The starting design is an antibody Fv directed at a bacterial GYD domain-containing protein, and it is modelled against a largely helical face of that target.

Target sequence: MKKKNFVVLMKMTEKGLNVGKDTPKWIRKAIEDFKKMEGATLNGFYKVMGDNDFLALIEVDDDETALAFVMLLSSTGYVRTTTLKAFTLDQLDEAIDKIS

Starting design: VH: QVQLVQSGAEVKKPGSSVKVSCKASGGTSKLYLIGWVRQAPGQGLEWVGSVLMLFGSPNYARKFQGRVTITADKSSNIAYMELTSLRFEDTAVYYCARTPFYLKENEDGAGIGGMDVWGQGTTVTVSS VL: QSALTQPPSASGSPGQSVTISCTGTYNDIGRFDFVSWYQQHAGKVPKLMIFEVSKRPSGVPDRFSGSKSGNTASLTVSGLQAEDEADYYCSSLDPIDYTEVFGGGTKLTVL

Backbone model:
């Protein structure tokens, strides 16, 4: 089954900024949980600079797994997420070939 | 219409172990915790631990850390709680209960519900 | 995790209101919004009455309400009825590690 790629951008909410020193603990717990999930791969998790605070690159078997990860991250109210379904350039080539 | 059905009553000796099962059926939710809550005779509710079913990630009350193992079989929707080195004070009814995650209206995000569905309880009696 | 403190008992007459308190630390109650309330009749399994401080699940009458102020959460039962006589437990969930703690329980008597 072809894996699906997602980019999850996270911005700390005002409530999340007030968690302070527990922020790394919460993030690490979410990563640990995601890594236990079958059919899921964390390709990267970064603290980023700019309008967003964190970025995760995930590869999953189905959209529902990506949704579950987003729900897990946002359940505290500490981050708001923006989720992008991502395609490799090879996947883009395949899609273009189907149109032609 | 979600139902949680637990395994039957157990009588155990001190120092032994017990493993209680909790089968979830009838639900469509993908992201939820199965929590384990016990109640000794005449006493209140005490949280033992939980498992995040989709991920298999356990969480334990500090009091039970080292004596409890909580697992999930995602393919069958069964959660298990194993309590070892049993003592007389472990005599209780052990409940499983579901805590769902839900999508928030008008926002990208989720919330965490309460224990909205409970199993029937499993009586564990520790006696010599 | 620390235990949540509830009064051991509460009482009221039919038609009146009663409020049951649930006090913890900042890390139990004040910091997070994942407080729930459960009703348990004798010999029965607990039933969720309130979650997320003040939200009612479907099927729970609106005479049950929840709130919090500082480190104290409250359950208010208005228009008391005989069937409200039960034990009531608060709980808090720590959303960082999903650990949970219950209060000691309050026996509500309808006079």
């Amino acid at each position: 089954m072809k894996k699906k790629n997602f980019v999850v951008l996270m911005k700390m909410t005002e409530k999340g900024l007030n968690v302070g020193k527990d922020t790394p603990k919460w993030i690490r717990k979410a990563i640990e949980d995601f890594k236990k999930m079958e059919g899921a791969t964390l390709n990267g998790f970064y603290k980023v600079m700019g309008d967003n605070d964190f970025l995760a690159l995930i590869e999953v078997d189905d959209d529902e797994t990506a949704l579950a990860f987003v729900m897990l991250l946002s359940s505290t109210g500490y981050v708001r997420t923006t989720t992008l379904k991502a395609f490799t350039l090879d996947q883009l080539d395949e899609a273009i070939d189907k149109i032609s | 219409q979600v139902q949680l059905v637990q395994s039957g009553a157990e009588v155990k000796k001190p120092g032994s172990s017990v493993k209680v099962s909790c089968k979830a059926s009838g639900g469509t939710s993908k992201l939820y915790l199965i929590g384990w809550v016990r109640q000794a005779p005449g006493q209140g509710l005490e949280w033992v631990g939980s498992v995040l079913m989709l991920f298999g990630s356990p969480n334990y009350a500090r009091k039970f850390q080292g004596r409890v193992t909580i697992t999930a079989d995602k393919s069958s929707n069964i959660a298990y709680m194993e309590l070892t080195s049993l003592r007389f004070e472990d005599t209780a009814v052990y409940y499983c209960a579901r805590t769902p995650f839900y999508l928030k209206e008008n926002e990208d995000g989720a919330g965490i519900g309460g224990m909205d569905v409970w199993g029937q309880g499993t009586t564990v009696t520790v006696s010599s | 995790q620390s235990a949540l403190t509830q009064p051991p008992s509460a009482s009221g007459s039919p038609g009146q209101s009663v409020t049951i308190s649930c006090t913890g630390t900042y890390n139990d109650i004040g910091r997070f919004d994942f407080v729930s309330w459960y009703q348990q009749h004798a010999g029965k399994v607990p039933k969720l009455m309130i979650f997320e401080v003040s939200k009612r699940p479907s099927g729970v009458p609106d005479r049950f309400s929840g709130s919090k102020s500082g480190n104290t959460a409250s359950l208010t039962v208005s228009g008391l009825q005989a069937e409200d006589e039960a034990d009531y437990y608060c709980s808090s969930l720590d959303p960082i590690d999903y650990t949970e703690v219950f209060g000691g329980g309050t026996k509500l008597t309808v006079l």

Nothing here is measured in a laboratory: structures and outcomes alike are computer predictions. Binder residues carry the prefix H: (heavy chain) or L: (light chain), target residues carry none, and numbering runs sequentially along each chain.

The heavy chain covers a hydrophobic patch. H:Leu31 rests on Ala68 and Met71, H:Leu54 on Met37, and H:Phe55 among Asp33, Phe34, Met37, Ala68 and Leu72. From CDR-H3, H:Phe101, H:Leu103, H:Ala110 and H:Ile112 together cover Met71, Leu72 and Ser75. H:Ser57 and H:Asn59 hydrogen-bond to Asp33 and Lys29, respectively. In the light chain, L:Arg31 and L:Asp33 form salt bridges with Asp22 and Lys15, while CDR-L3 lies against Lys25, Trp26, Thr76 and their neighbours.

## Trial 1: H:Glu107

Bearing the H:p.Glu107Gly replacement, the binder is predicted to bind with essentially unchanged strength. Neither residue at this CDR-H3 position keeps a steady contact with the target, which probably explains why the acid is dispensable. The starting design remains the best design so far.

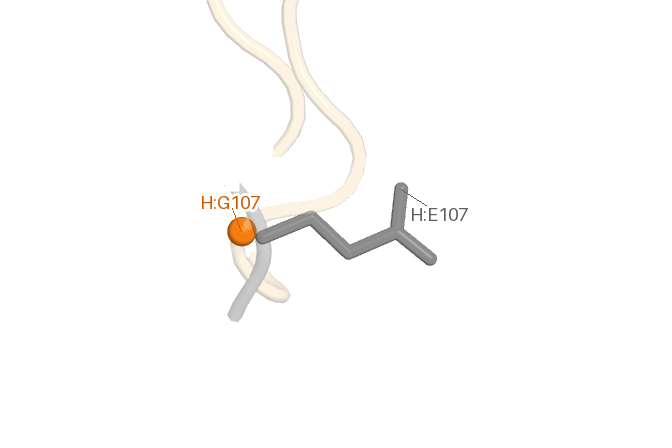
H:p.Glu107Gly, with no target residue near enough to draw; close-ups show old side chains in gray, new ones in orange and target residues in blue. These views use one predicted model apiece and draw its polar contacts as dashes; some don't hold up in repeat predictions, and the text doesn't count them.

## Trial 2: H:Gly109

Relative to the best design so far, H:p.Gly109Gln seems to leave predicted complex formation unaffected. Glycine only grazes Ser74, whereas glutamine lies against it and hydrogen-bonds to the Val79 backbone. Elsewhere, H:Leu103 reaches Leu67 and L:Phe34 loosens from Thr76. The added contacts bring no net benefit, and glycine stays.

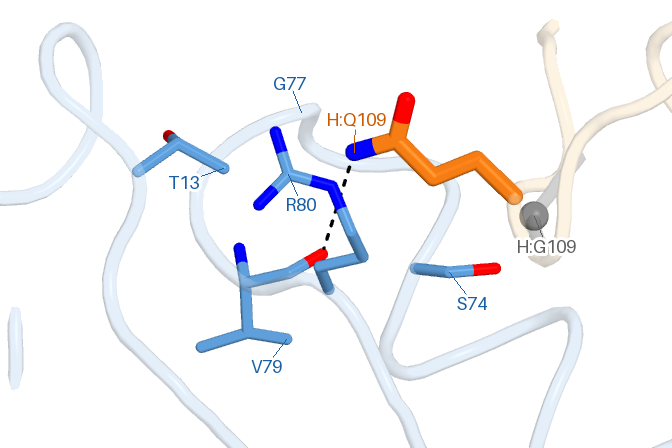
H:p.Gly109Gln beside target Ser74, Val79 and Arg80.

## Trial 3: H:Ser57

The prediction for H:p.Ser57Gln is a large loss of affinity. This CDR-H2 serine sits against Asp33 and hydrogen-bonds to it. The variant cannot be placed reliably on the target, so its contacts are unknown. Glutamine may be too long for a spacing that suits a short hydroxyl side chain. Serine is retained.

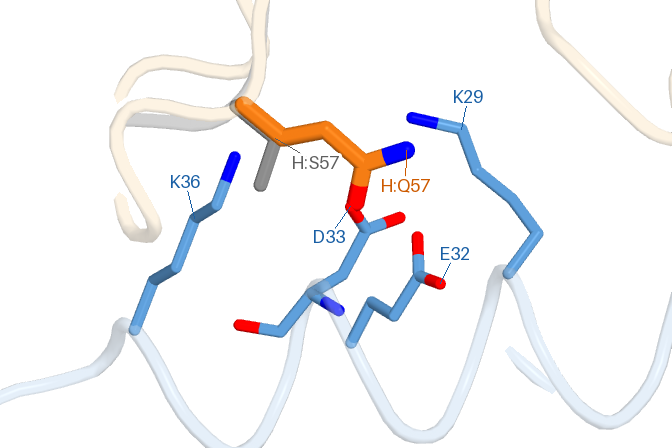
H:p.Ser57Gln, overlaid on the earlier design's pose, near target Lys29, Glu32, Asp33 and Lys36.

## Trial 4: H:Asn106 and L:Pro95

The form carrying H:p.Asn106Asp and L:p.Pro95Ile is predicted to grip the target more tightly. H:106 makes no lasting contact before or after. In CDR-L3, proline touches Thr76, and isoleucine extends that contact to Tyr78. H:Lys30 also meets Glu64, while L:Tyr98 leaves Lys29.

A branched aliphatic side chain suits the threonine methyl and the tyrosine ring, but the replacements arrive together and neither can be credited alone. Both are carried forward.

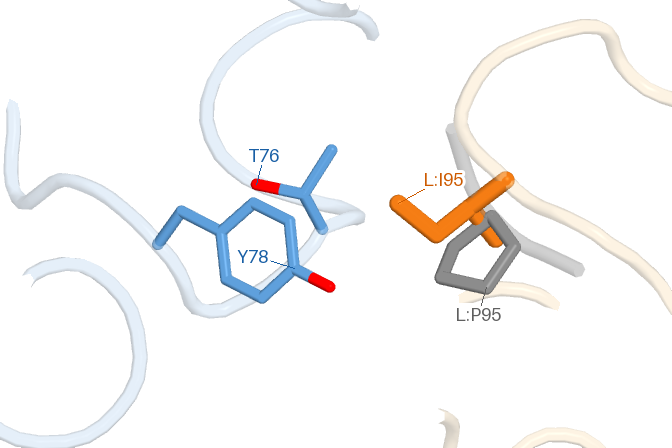
L:p.Pro95Ile beside target Thr76 and Tyr78.

## Trial 5: H:Leu31

The expected effect of H:p.Leu31Val is to weaken binding. In the best design so far, this CDR-H1 leucine lies on Ala68, Met71 and Leu72, and the variant has no dependable pose. Valine is also hydrophobic, but it is shorter and branches next to the backbone, so it plausibly fails to fill the same space. Leucine stays.

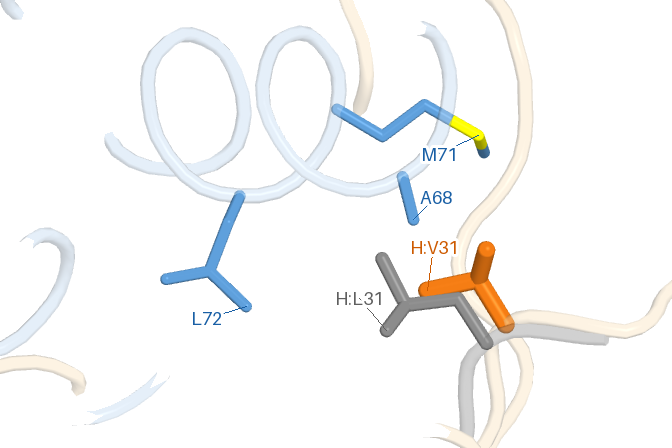
H:p.Leu31Val with target Ala68, Met71 and Leu72.

## Trial 6: H:Gly111

For the H:p.Gly111Asn variant, predicted affinity declines steeply. Glycine only brushes Ser75, and the asparagine complex is too uncertain to interpret, so contacts do not explain the loss. Flanked by H:Ala110 and H:Ile112, which both lie on Ser75, this position may lack room for a side chain or need glycine's backbone freedom. The replacement is discarded.

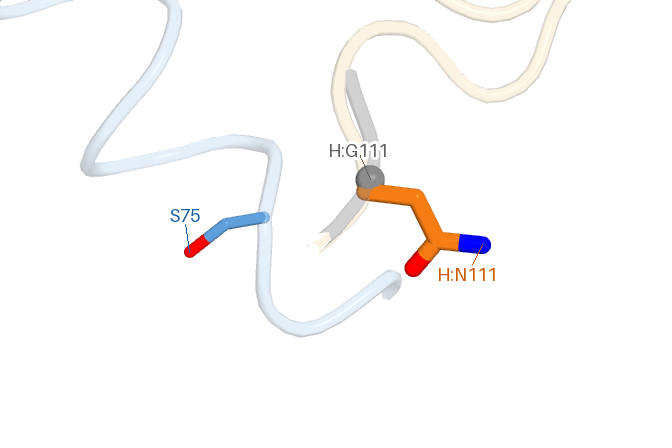
H:p.Gly111Asn next to target Ser75.

## Trial 7: H:Leu54

With H:p.Leu54Trp, the binder is predicted to bind more strongly. Leucine at this CDR-H2 position reaches only Met37. Tryptophan keeps that contact and spreads over Glu64, Thr65 and Ala68, suggesting that its broad ring covers helix surface that leucine leaves open.

Other contacts shift as well: L:Ile95 trades Thr76 for Trp26, L:Tyr98 trades Leu72 for Lys29, L:Arg31 settles against Asp22, and H:Lys30 leaves Glu64. The variant becomes the best design so far.

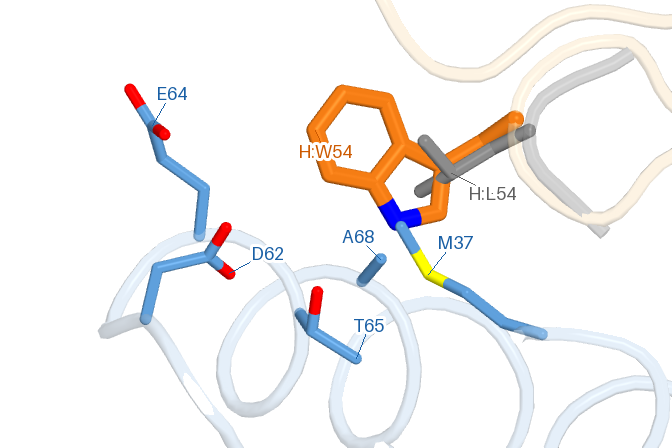
H:p.Leu54Trp among target Met37, Glu64, Thr65 and Ala68.

## Trial 8: H:Phe55

Against the best design so far, H:p.Phe55Pro appears to favor complex formation in the prediction. Proline keeps phenylalanine's contacts with Asp33 and Met37 and adds Lys36, but gives up Phe34, Ala68 and Leu72. H:Leu52 also loses Leu72, while H:Lys30 forms a salt bridge with Glu64 and L:Ile95 regains Thr76.

The reduced hydrophobic contact does not account for a gain. Proline may instead stiffen CDR-H2 or ease crowding beside the new H:Trp54. It is carried forward.

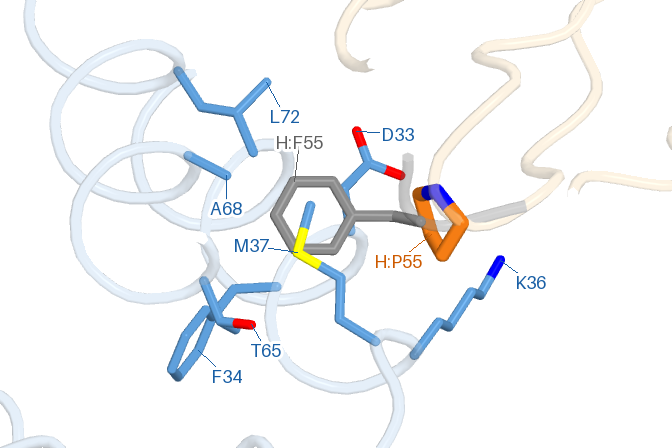
H:p.Phe55Pro with target Asp33, Phe34, Lys36, Met37, Ala68 and Leu72.

## Trial 9: H:Lys30

H:p.Lys30Gly is predicted to be roughly neutral for affinity. The CDR-H1 lysine lies against Glu64 and forms a salt bridge with it, whereas glycine has no stable contact. The ion pair therefore seems to contribute little, as is common when water competes for both charges, and it is unlikely to explain the preceding gain. Lysine remains.

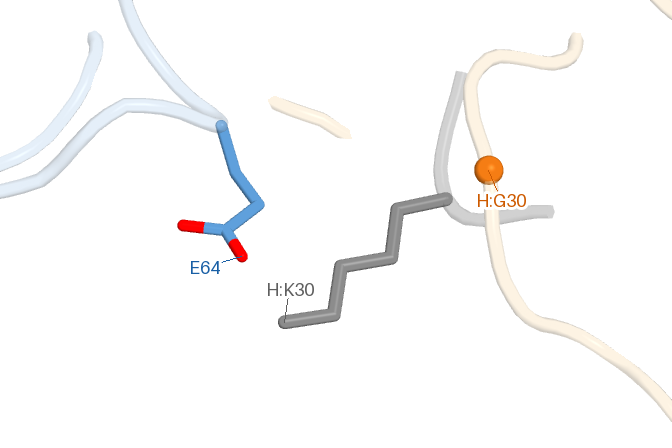
H:p.Lys30Gly near target Glu64.

## Trial 10: L:Phe34

The L:p.Phe34Glu form is expected to hold the target more tightly. By now this CDR-L1 phenylalanine only skims Ser75 and Thr76, and glutamate skims Ser75 alone. L:Ile96 gains contact with Trp26, while L:Phe32 leaves Tyr78.

These changes offer no clear explanation. An acid may suit the neighbourhood of Lys15 better than a poorly buried ring, although no salt bridge between them appears here. The replacement joins the best design so far.

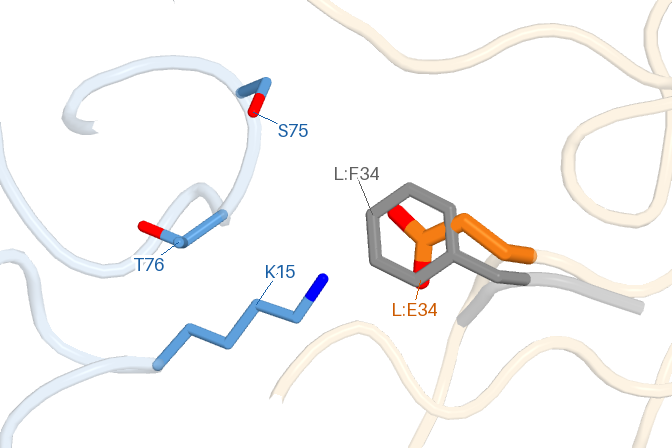
L:p.Phe34Glu with target Lys15, Ser75 and Thr76.

## Trial 11: H:Gly109

H:p.Gly109Asp leaves computed binding much as it is. Where glycine has only a glancing contact with Ser74, aspartate lies against Ser74 and Arg80 and hydrogen-bonds to Thr81, including its backbone. As with glutamine, the new polar bonds may merely repay the cost of shedding water. Glycine is kept.

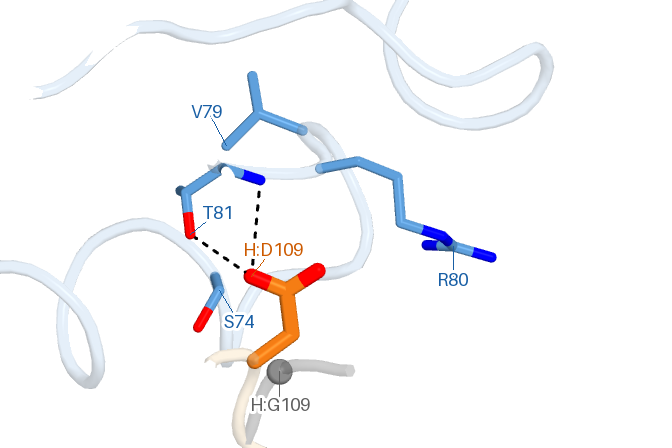
H:p.Gly109Asp among target Ser74, Val79, Arg80 and Thr81.

## Trial 12: H:Asn59 and L:Asp33

For the variant combining H:p.Asn59Gln and L:p.Asp33Tyr, predicted affinity falls. The hydrogen bond from H:Asn59 to Lys29 gives way to a marginal contact, and tyrosine at L:33 loses the Lys15 salt bridge without finding another partner. L:Glu34 takes over Lys15, L:Ile96 reaches Tyr78, and L:Arg31 exchanges its Asp22 salt bridge for a hydrogen bond to the Asn18 backbone.

The rearranged polar network apparently falls short of the original, though either replacement could be responsible. Neither is kept.

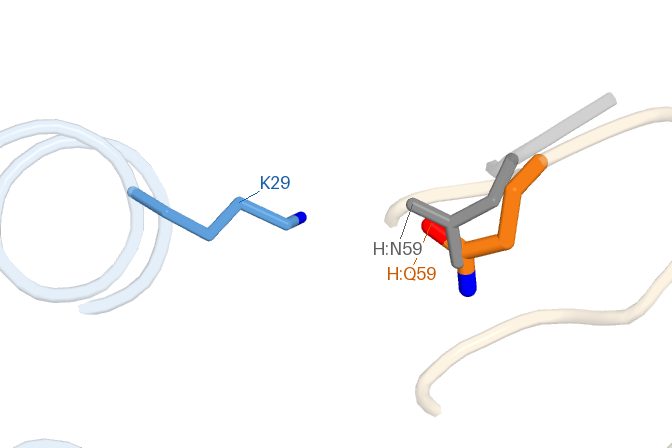
H:p.Asn59Gln beside target Lys29.

## Trial 13: H:Gly109

Carrying H:p.Gly109Ser, the binder has about the same predicted binding strength. Serine, like glycine, only grazes Ser74. Together with the glutamine and aspartate results, this suggests a tolerant position at the edge of the interface, unlike nearby H:Gly111. The best design so far is unchanged.

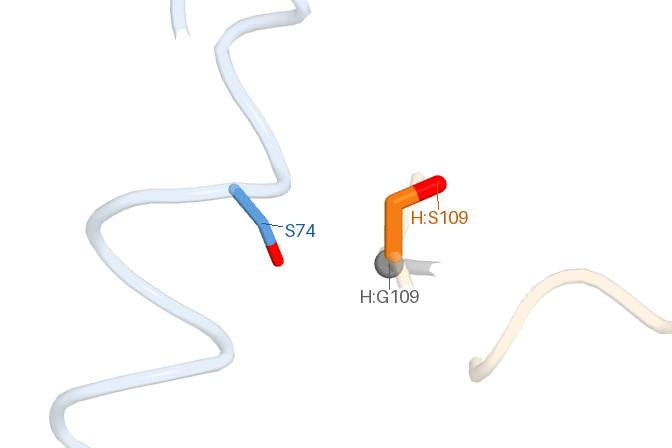
H:p.Gly109Ser next to target Ser74.

## Trial 14: H:Glu107

Compared with the best design so far, H:p.Glu107Ala seems to make no difference to modelled complex formation. Neither side chain engages the target steadily. As with glycine at this position, removing the charge appears to cost nothing and gain nothing, and glutamate stays.

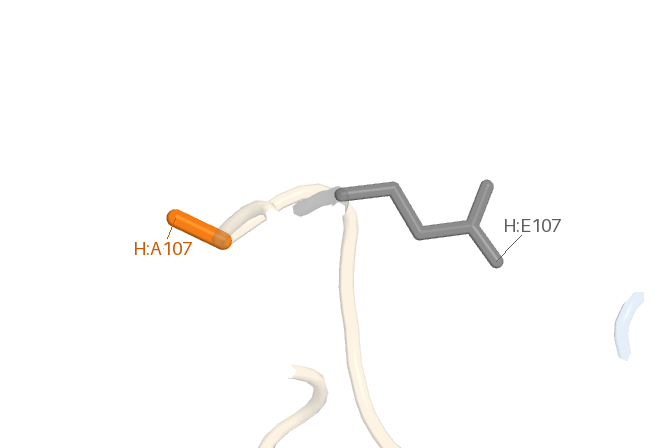
H:p.Glu107Ala, with the old binder overlaid on the new pose and no target residue near enough to draw.

## Trial 15: H:Trp54 and L:Ile96

Together, H:p.Trp54Leu and L:p.Ile96Val bring a predicted loss of affinity. Restoring leucine shrinks the H:54 footprint to Met37, releasing Glu64, Thr65 and Ala68. Valine at L:96 keeps Lys25 and Trp26 but no longer reaches Asp22. The result agrees with the earlier benefit of tryptophan, although the share due to valine cannot be separated. Both replacements are dropped.

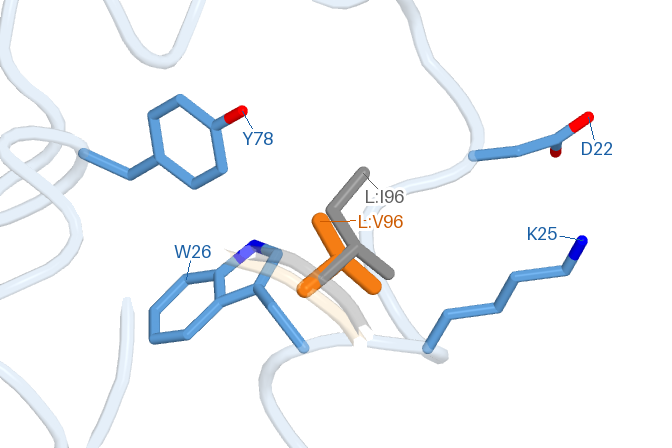
L:p.Ile96Val with target Asp22, Lys25, Trp26 and Tyr78.

## Trial 16: H:Leu31

The H:p.Leu31Lys form is predicted to grip the target far less tightly. Leucine here rests on Met71 and Leu72, and the lysine variant yields no trustworthy pose. Placing a charge against these nonpolar side chains is probably costly. With the valine result, this suggests that the site needs both hydrophobicity and leucine's reach. Leucine is retained.

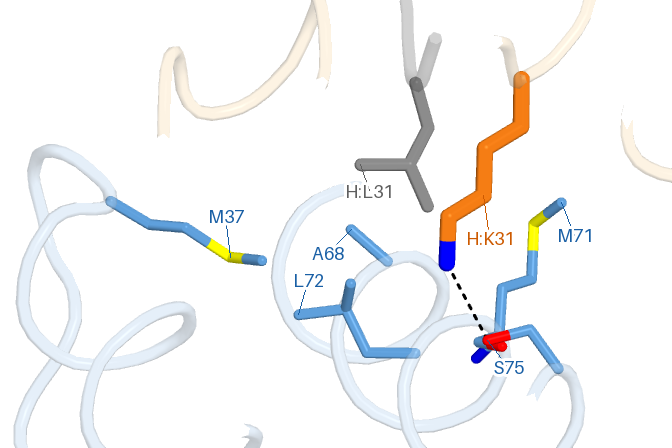
H:p.Leu31Lys facing target Ala68, Met71 and Leu72.

## Trial 17: L:Ile95

L:p.Ile95Val has no appreciable effect on predicted binding. Valine preserves isoleucine's contacts with both Thr76 and Tyr78, so the extra carbon appears unnecessary and either branched side chain seems to serve. Isoleucine stays in the best design so far.

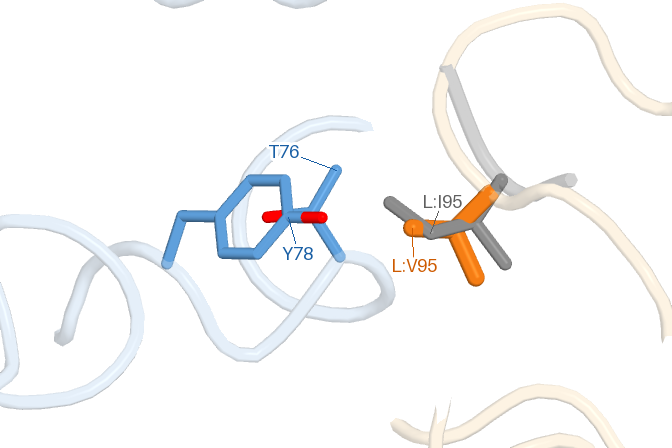
L:p.Ile95Val beside target Thr76 and Tyr78.

## Trial 18: H:Phe101

For the H:p.Phe101Thr variant, computed affinity drops sharply. The CDR-H3 phenylalanine lies across Leu72 and Ser75, and with threonine the binder can no longer be positioned with confidence. A small polar side chain presumably cannot replace the ring's cover of this surface. Phenylalanine is kept.

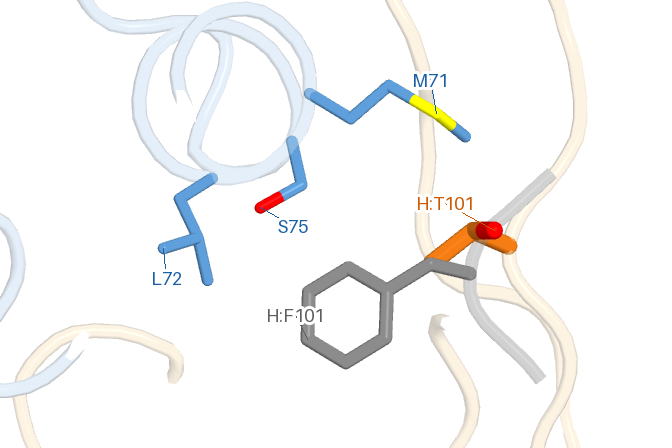
H:p.Phe101Thr with target Met71, Leu72 and Ser75.

## The final design and the target's preferences

The best design overall is the one reached in trial 10, carrying H:p.Leu54Trp, H:p.Phe55Pro, H:p.Asn106Asp, L:p.Phe34Glu and L:p.Pro95Ile. It is predicted to bind far more strongly than the starting design, and its interface is modelled with confidence.

Final design: VH: QVQLVQSGAEVKKPGSSVKVSCKASGGTSKLYLIGWVRQAPGQGLEWVGSVLMWPGSPNYARKFQGRVTITADKSSNIAYMELTSLRFEDTAVYYCARTPFYLKEDEDGAGIGGMDVWGQGTTVTVSS VL: QSALTQPPSASGSPGQSVTISCTGTYNDIGRFDEVSWYQQHAGKVPKLMIFEVSKRPSGVPDRFSGSKSGNTASLTVSGLQAEDEADYYCSSLDIIDYTEVFGGGTKLTVL

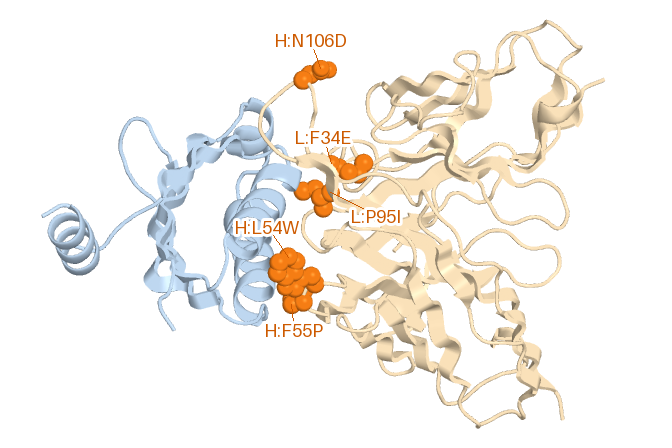
The whole final complex, with the target in pale blue, the binder in pale orange and side chains that differ from the start as orange spheres.

The predictions favor close hydrophobic cover of the helix bearing Met71, Leu72 and Ser75, with leucine at H:31 and phenylalanine at H:101, supported by H:Leu103, H:Ala110 and H:Ile112. They also favor a broad aromatic at H:54, spanning Met37 to Ala68, with proline beside it. The short H:Ser57 suits Asp33, and H:111 is best left as glycine.

On the light chain, isoleucine or valine at L:95 suits Thr76 and Tyr78, and glutamate is preferred to phenylalanine at L:34. H:Asn59, L:Asp33 and L:Ile96 are worth preserving, though each is tested only alongside another replacement.

The predictions discourage shortening or charging H:31, exchanging the H:101 ring for a small polar group, and enlarging H:57 or H:111. They show little to gain from the changes tried at H:30, H:107 and H:109, where peripheral salt bridges and hydrogen bonds, when present, leave expected binding about the same.